# Designing a minibinder for a WXG100 family protein

The target is the WXG100 family type VII secretion target from Actinophytocola xinjiangensis.

Target sequence: MDIDNGRVAAKTLENLAESEFLQLYTKYNGLMTGFEWEGPDSEAFRQTWASDIKRLFDSLKEVLTNQAMDLMKHVADQEAVSGATTHSASH

Starting binder: SRRRIDRAERELEAALARATDPDDRRRVRLILQIVRAYKRFNARLDAIARSVRSFDPRTRDRIRRQLRSAGRSTDDVVGRALDALRALSRQ

Folding the sequences together gives this model.
């Protein structure tokens, strides 16, 4: 694995999990819960939205966050191996 | 769509069963976890879109437009995550 490409991929996953999914949740929440609409259907829908959609976004965000962390750890381990090999070769 | 996601999941499961290189296995496993989380997210969005079928037409159509727009945005974010992981094998 290319260490630089691994680092870029980990950063991409982190940015998606932290920034892009927050923007998606804000978009969904603002459009669905700030909606000026009255009637029994609006209340039932808002209750579903408040409990179910937040959990779904949190689940996707957590998966991406965990993948970014796993990849960052793998990159760090690869860098340590490469650094150890470089030091040995310079002896 | 759901058909494309199901096909991708099956192909990834088969690839994981065949793979012997540890880096390939790790990459395929990460991608598969994202695909599975994305399937669950889409299934719930579909259920929400079905739940508003009996709402007044103006409200229903507005909610469905918002869900489609957010669905495309979610597809884009997931696609970028998958592309980042796929690029790790290009050397």
């Amino acid at each position: 694995m290319d260490i630089d490409n691994g680092r870029v991929a980990a950063k991409t996953l982190e940015n998606l999990a932290e920034s892009e999914f927050l923007q998606l949740y804000t978009k969904y929440n603002g459009l669905m819960t700030g909606f000026e609409w009255e009637g029994p259907d609006s209340e039932a829908f808002r209750q579903t939205w408040a409990s179910d959609i937040k959990r779904l976004f949190d689940s996707l965000k957590e998966v991406l966050t965990n993948q970014a962390m796993d990849l960052m750890k793998h990159v760090a381990d690869q860098e340590a191996v490469s650094g150890a090999t470089t030091h040995s070769a310079s002896h | 769509s759901r058909r494309r996601i199901d096909r991708a999941e099956r192909e990834l499961e088969a690839a994981l069963a065949r793979a012997t290189d540890p880096d390939d296995r790790r990459r395929v496993r990460l991608i598969l976890q994202i695909v599975r989380a994305y399937k669950r997210f889409n299934a719930r969005l579909d259920a929400i879109a079905r739940s508003v079928r009996s709402f007044d037409p103006r409200t229903r159509d507005r909610i469905r437009r918002q869900l489609r727009s957010a669905g495309r945005s979610t597809d884009d974010v997931v696609g970028r995550a998958l592309d980042a992981l796929r690029a790790l094998s290009r050397q």

All structures and binding effects here are computed rather than measured, and they may be mistaken.

## 1. R80M

With R80M in helix 3, the binder is predicted to bind more weakly than the starting design, which serves as the reference until a variant improves on it. R80 lies against target L16 and forms a salt bridge with target E20. Methionine offers a long, flexible chain but no charge, so losing the bridge is a plausible cause. The variant cannot be placed reliably on the target, leaving its contacts unknown.

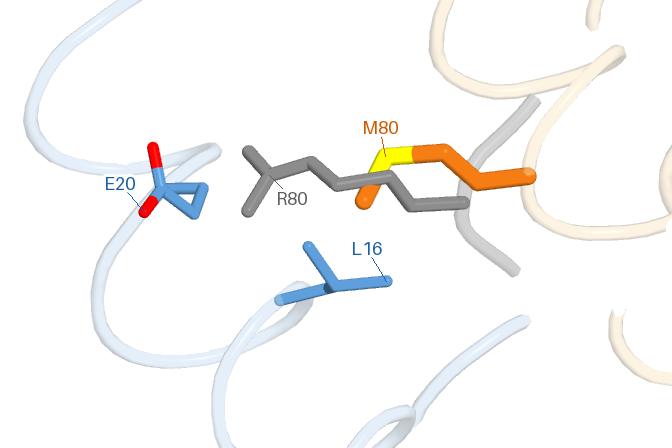
R80M beside target L16 and E20, with the variant laid onto the reference's pose, the old side chain gray, the new one orange and target residues blue. In every panel, a dashed line is a polar contact in that particular model; some don't hold up in repeat predictions, and the text doesn't count them.

## 2. I34V, L67M and R80H

This variant combines I34V in helix 2 with L67M and R80H in helix 3, and is predicted to bind more weakly. In the reference, binder I34 touches target L64 and Q67, and binder L67 touches target M32. Valine shortens the first side chain and methionine makes the second more flexible. Histidine, shorter than arginine and mostly neutral, is a poor partner for target E20. No dependable pose emerges, and the three effects cannot be separated.

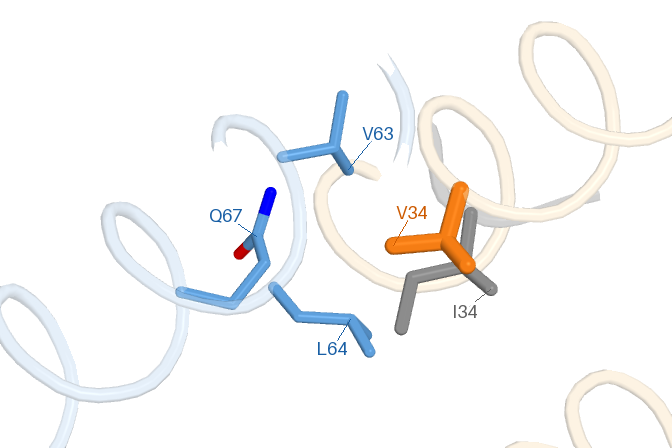
I34V near target V63, L64 and Q67, with the variant laid onto the reference's pose.

## 3. T74Q

Substituting T74Q in helix 3 gives a variant predicted to bind more weakly. The threonine only grazes target L24 and L60. Glutamine is longer and ends in a polar amide, which may be hard to accommodate near leucine side chains that offer no hydrogen bonds. This is tentative, since the variant's placement is uncertain.

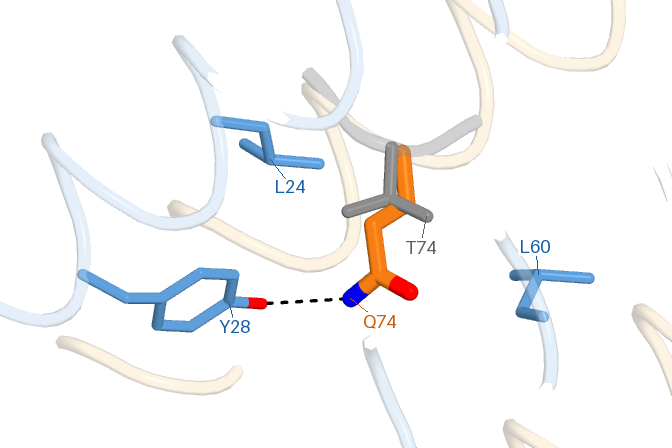
T74Q with target L24, Y28 and L60.

## 4. R80A

The R80A variant is also predicted to bind more weakly. Alanine removes both the charge that pairs with target E20 and most of the chain that rests on target L16. Again the model finds no trustworthy pose. Since methionine does not replace arginine either, nonpolar bulk alone appears insufficient here.

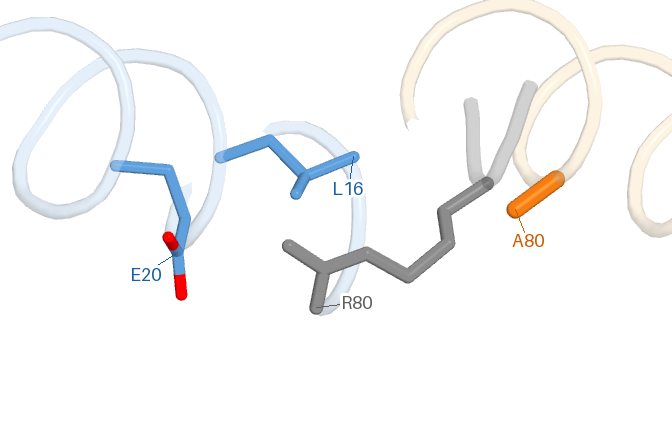
R80A near target L16 and E20, with the variant laid onto the reference's pose.

## 5. A70L

With A70L in helix 3, the binder is predicted to bind much more tightly. Alanine touches only target Y28, whereas leucine keeps that contact and reaches target F57. The branched hydrocarbon probably fills space between these aromatic rings that a methyl group leaves open. The gain comes even though binder I48 loses its contacts with target F45 and I53. This variant becomes the reference.

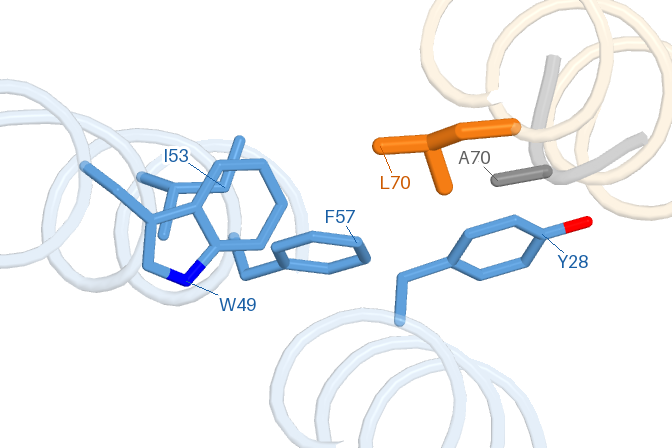
A70L among target Y28, W49, I53 and F57.

## 6. A37T

A37T, in helix 2, yields a variant predicted to bind much more tightly. The alanine meets target V63, while threonine also lies against target S59 and L60. A small, branched side chain seems to fit this surface more fully, and no hydrogen bond from its hydroxyl to the target is apparent. Binder L30 also gains contact with target L71, and binder Y38 with target L60, suggesting that the helix settles more closely. The reference now carries A70L and A37T.

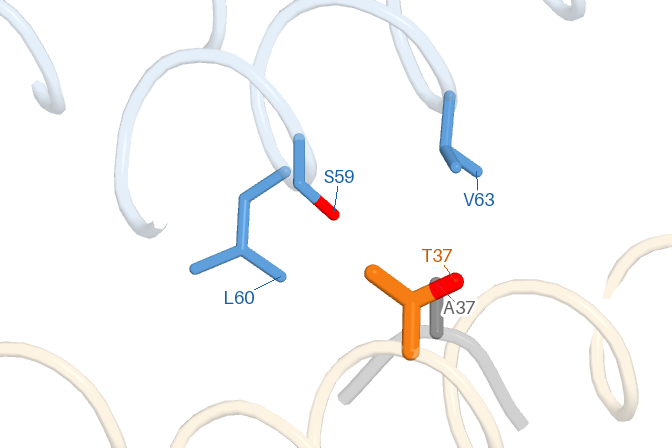
A37T against target S59, L60 and V63.

## 7. N42V

The helix 2 substitution N42V is predicted to make the binder bind much more weakly. Neither asparagine nor valine has a lasting contact with the target, but binder L30 parts from target L71 and binder A81 from target L64. Direct contacts at the substituted site do not explain the result. Valine is a relatively poor helix former and may disturb the binder's own structure.

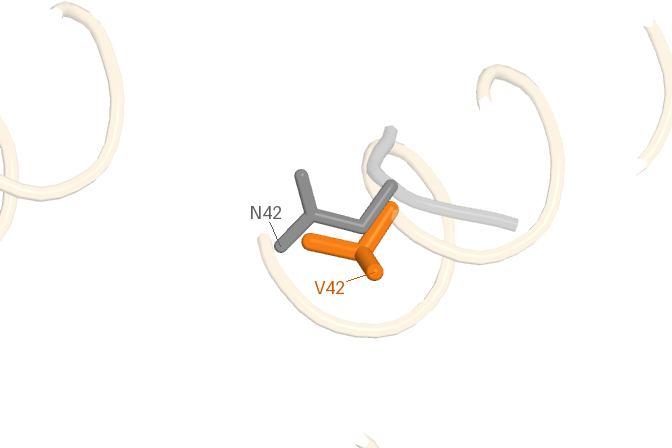
N42V, with no target residue near enough to be drawn.

## 8. L30W, Q66M and L70Y

Together, L30W in helix 2 and Q66M and L70Y in helix 3 give a variant predicted to bind more weakly. Tryptophan keeps the leucine's contacts with target Q67 and L71 and adds target D70. Methionine extends the glutamine's contact with target M32 to L31 and F35. Tyrosine stays on target Y28 but trades F57 for L24 and I53.

Binder F41 also loses target F57, and binder A81 loses target L64. The larger side chains may broaden the interface at the expense of its fit around F57, although no single substitution can be blamed.

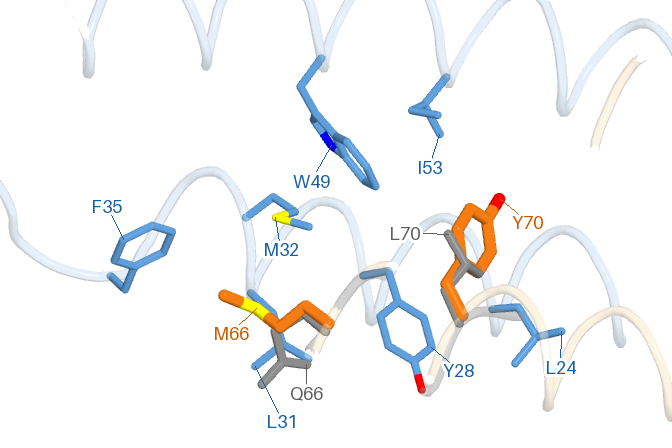
L70Y and Q66M with target L24, Y28, L31, M32, F35, W49 and I53.

## 9. L30I, I48V and F55L

Combining L30I and I48V in helix 2 with F55L in the following loop produces a variant predicted to bind much more weakly. In the reference, binder L30 rests on target Q67 and L71, binder I48 brushes target F45 and D52, and binder F55 covers target W37, D41 and F45. The substitutions move a branch closer to the backbone, shorten a side chain and remove a ring. They may loosen packing at several sites, but the pose is too uncertain to tell.

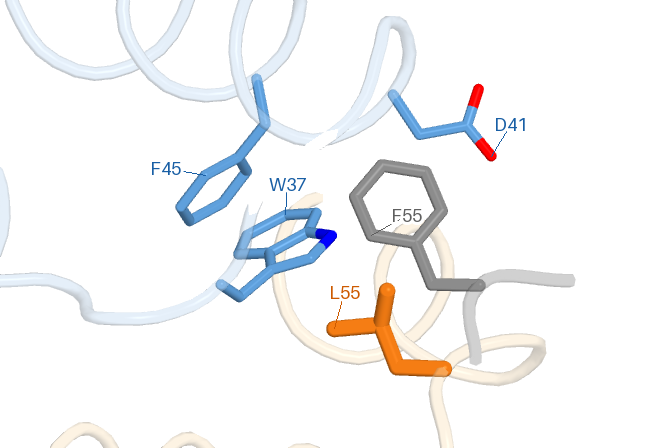
F55L with target W37, D41 and F45.

## 10. F55R, R62H and L88F

With F55R in the loop and R62H and L88F in helix 3, the binder is predicted to bind about as tightly as the reference, which is retained. Arginine gives up the contacts of binder F55 and forms no steady bridge to target D41. Histidine, like the arginine it replaces, touches target F35. Binder F88 keeps the leucine's contacts with target M1 and N5, while exchanging A9 for G6 and L71.

Elsewhere, binder R26 gains a salt bridge with target D70, and binder D23 loses a hydrogen bond to the backbone of target M1. Gains and losses may cancel, so the individual substitutions need not be neutral.

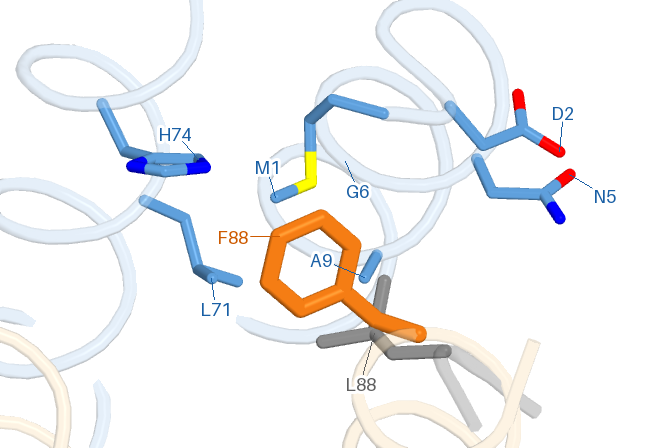
L88F with target M1, D2, N5, G6, A9, L71 and H74.

## 11. F55L, Q66E and L67V

The variant bearing F55L in the loop and Q66E and L67V in helix 3 is predicted to bind more weakly. Binder L55 still touches target W37 and D41 but no longer F45. Binder V67 retains target W49 and loses M32. Binder E66 keeps the glutamine's contact with target M32, bringing a charge beside a nonpolar side chain. Thinner coverage of this hydrophobic region could account for the decline, though the shares are unknown.

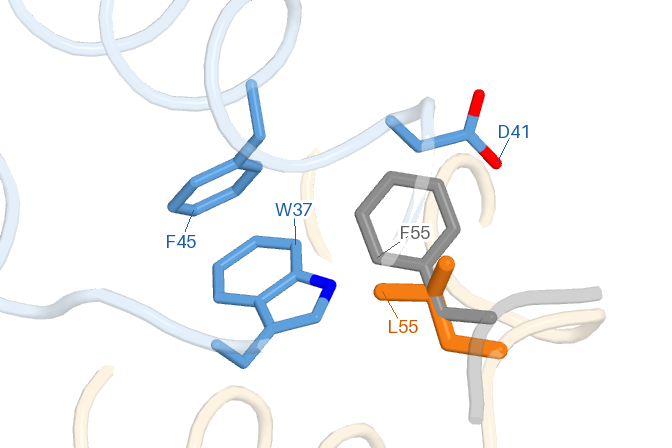
F55L beside target W37, D41 and F45.

## 12. V78P

Introducing V78P into helix 3 gives a binder predicted to bind much more weakly, with no reliable pose. The valine makes only slight contact with target F21, so lost packing is an unlikely explanation by itself. Proline lacks the amide hydrogen needed for helical hydrogen bonding. It probably distorts the stretch that presents binder V77 and R80 to the target.

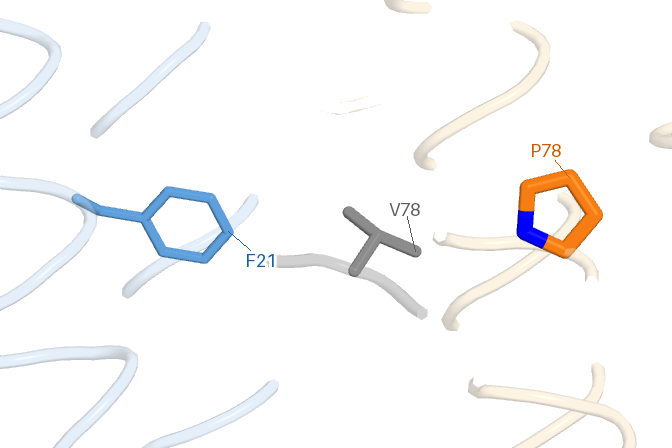
V78P near target F21, with the variant laid onto the reference's pose.

## 13. F55W

F55W alone is predicted to make the binder bind much more weakly. Tryptophan touches the same target residues as phenylalanine (W37, D41 and F45), while the distant contact between binder A81 and target L64 disappears. The local contacts do not account for so large a change. The wider ring might shift how the binder sits, without finding any new partner.

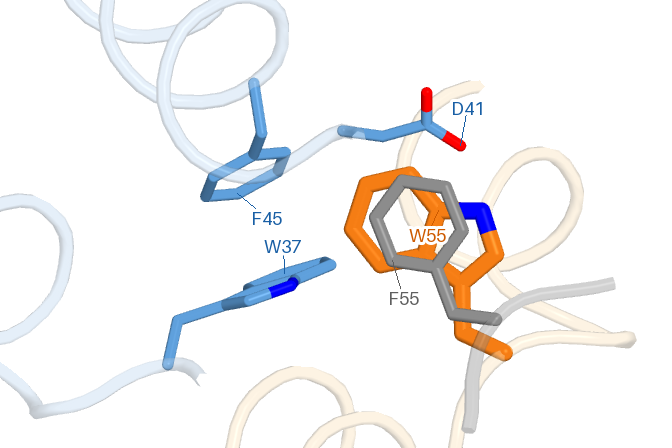
F55W against target W37, D41 and F45.

## 14. V52L

With V52L, late in helix 2, the binder is predicted to bind much more weakly. Both side chains meet target F45, and the differences appear elsewhere. Binder D23, R26 and L30 lose their contacts with target M1, H74 and L71, respectively. New contacts, including a salt bridge from binder R26 to target D70, evidently do not compensate. The longer leucine may displace the helix enough to affect its opposite end.

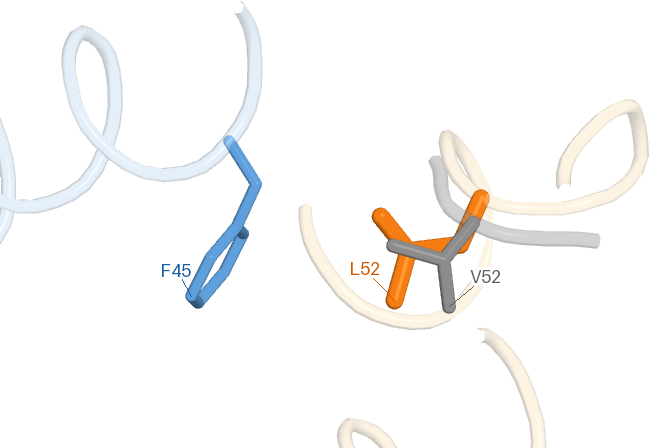
V52L beside target F45.

## 15. F41L, R44F and L85D

This variant joins F41L and R44F in helix 2 with L85D in helix 3. It is predicted to bind more weakly, and in a different pose. Binder L41 keeps target L56 and F57 but loses the phenylalanine's contact with L60. Binder F44 meets target W49, whereas the arginine lay on L56.

Binder L85 lightly touched target L13, Q67 and L71. The aspartate hydrogen-bonds to Q67 but sits near the like charge of target D70. Repulsion and reduced packing may both contribute, though the altered pose obscures individual effects.

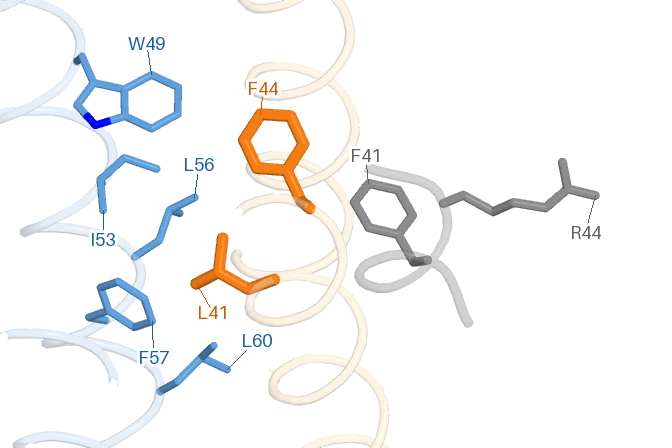
F41L and R44F with target W49, I53, L56, F57 and L60, the old binder laid onto the new pose.

## 16. D23K, R44E and R80S

D23K and R44E in helix 2, with R80S in helix 3, give a variant predicted to bind much more weakly. Lysine cannot accept a hydrogen bond from the backbone of target M1 as binder D23 does. Glutamate replaces an arginine that lies on target L56, near the acidic D52. Serine cannot form the salt bridge with target E20. Each change could be unfavorable, but no credible pose is available to distinguish them.

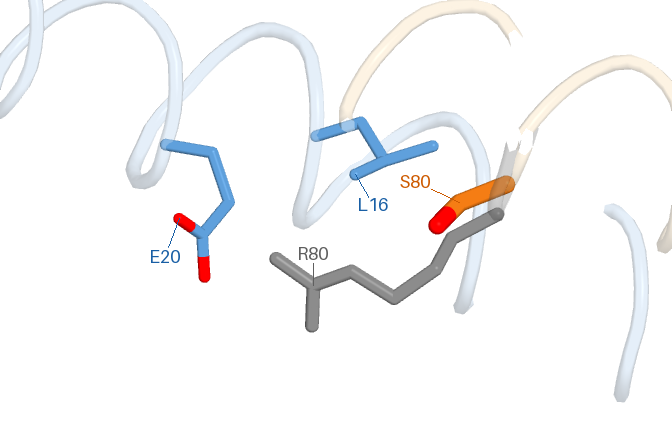
R80S with target L16 and E20.

## 17. L30F, I34T and T59Q

With L30F and I34T in helix 2 and T59Q in helix 3, the binder is predicted to bind more tightly, and becomes the reference. Binder F30 retains the leucine's packing on target Q67 and L71 and its backbone hydrogen bond with Q67, and also reaches target D70. Binder T34 exchanges the isoleucine's packing on target L64 and Q67 for a hydrogen bond to Q67. Binder Q59 touches target W37, as the threonine did.

Binder D23 gains a hydrogen bond to target H74, and binder R26 a salt bridge with target D70. Better polar pairing may explain the improvement, but the credit belongs to the combination. Added reach at binder position 30 is no guarantee, since W30 also touched target D70.

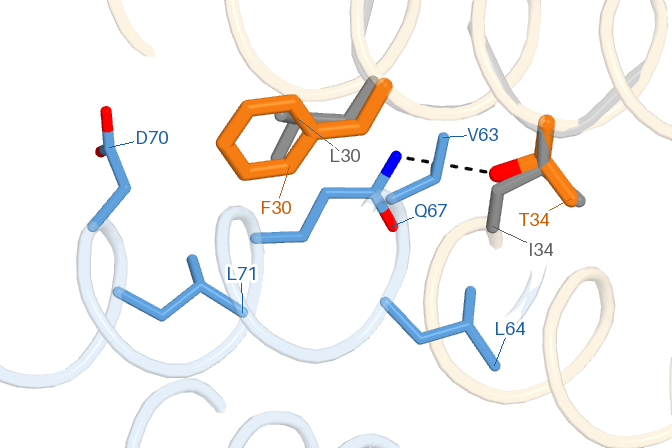
L30F and I34T with target V63, L64, Q67, D70 and L71.

## The resulting design

The best design carries L30F, I34T, A37T, T59Q and A70L. It is predicted to bind much more tightly than the starting binder, and its interface is modelled with confidence.

Final sequence: SRRRIDRAERELEAALARATDPDDRRRVRFILQTVRTYKRFNARLDAIARSVRSFDPRQRDRIRRQLRSLGRSTDDVVGRALDALRALSRQ

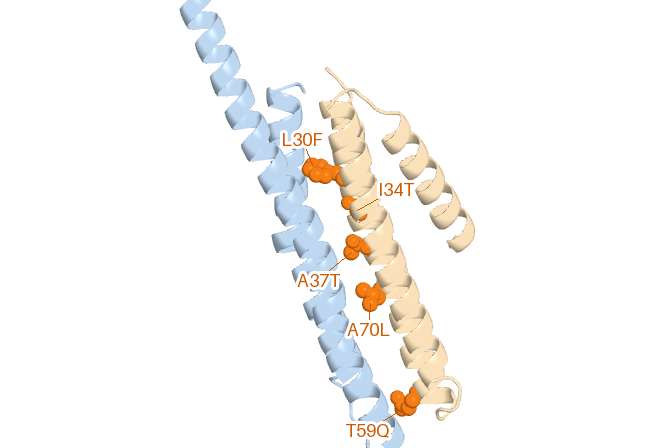
The whole final complex, with the target pale blue, the binder pale orange and the side chains that differ from the start as orange spheres.

## What this target wants from a binder

The predictions favor close, mostly nonpolar packing along binder helices 2 and 3. The clearest gains come from modestly enlarging alanines: leucine at binder position 70 reaches target Y28 and F57, and threonine at 37 fits against target S59, L60 and V63. Binder F41 covers target L56, F57 and L60, while binder V77 and L88 extend the packing toward the target's N-terminus. Around target W37 and F45, the predictions support keeping binder V52, F55 and I63.

Polar groups are favored where the target supplies a partner. Every variant that replaces binder R80, the partner of target E20, is predicted to bind more weakly. Binder R44 and R26 pair with target D52 and D70, and binder D23 with target M1 and H74. Binder F30 and T34 suit the region around target Q67, although they are supported only jointly with Q59.

The predictions discourage extra bulk at binder positions 52 and 55, glutamine at 74, valine at 42 and proline within helix 3. Acidic residues near the target's own acids also look unfavorable, on the weaker evidence of combined substitutions.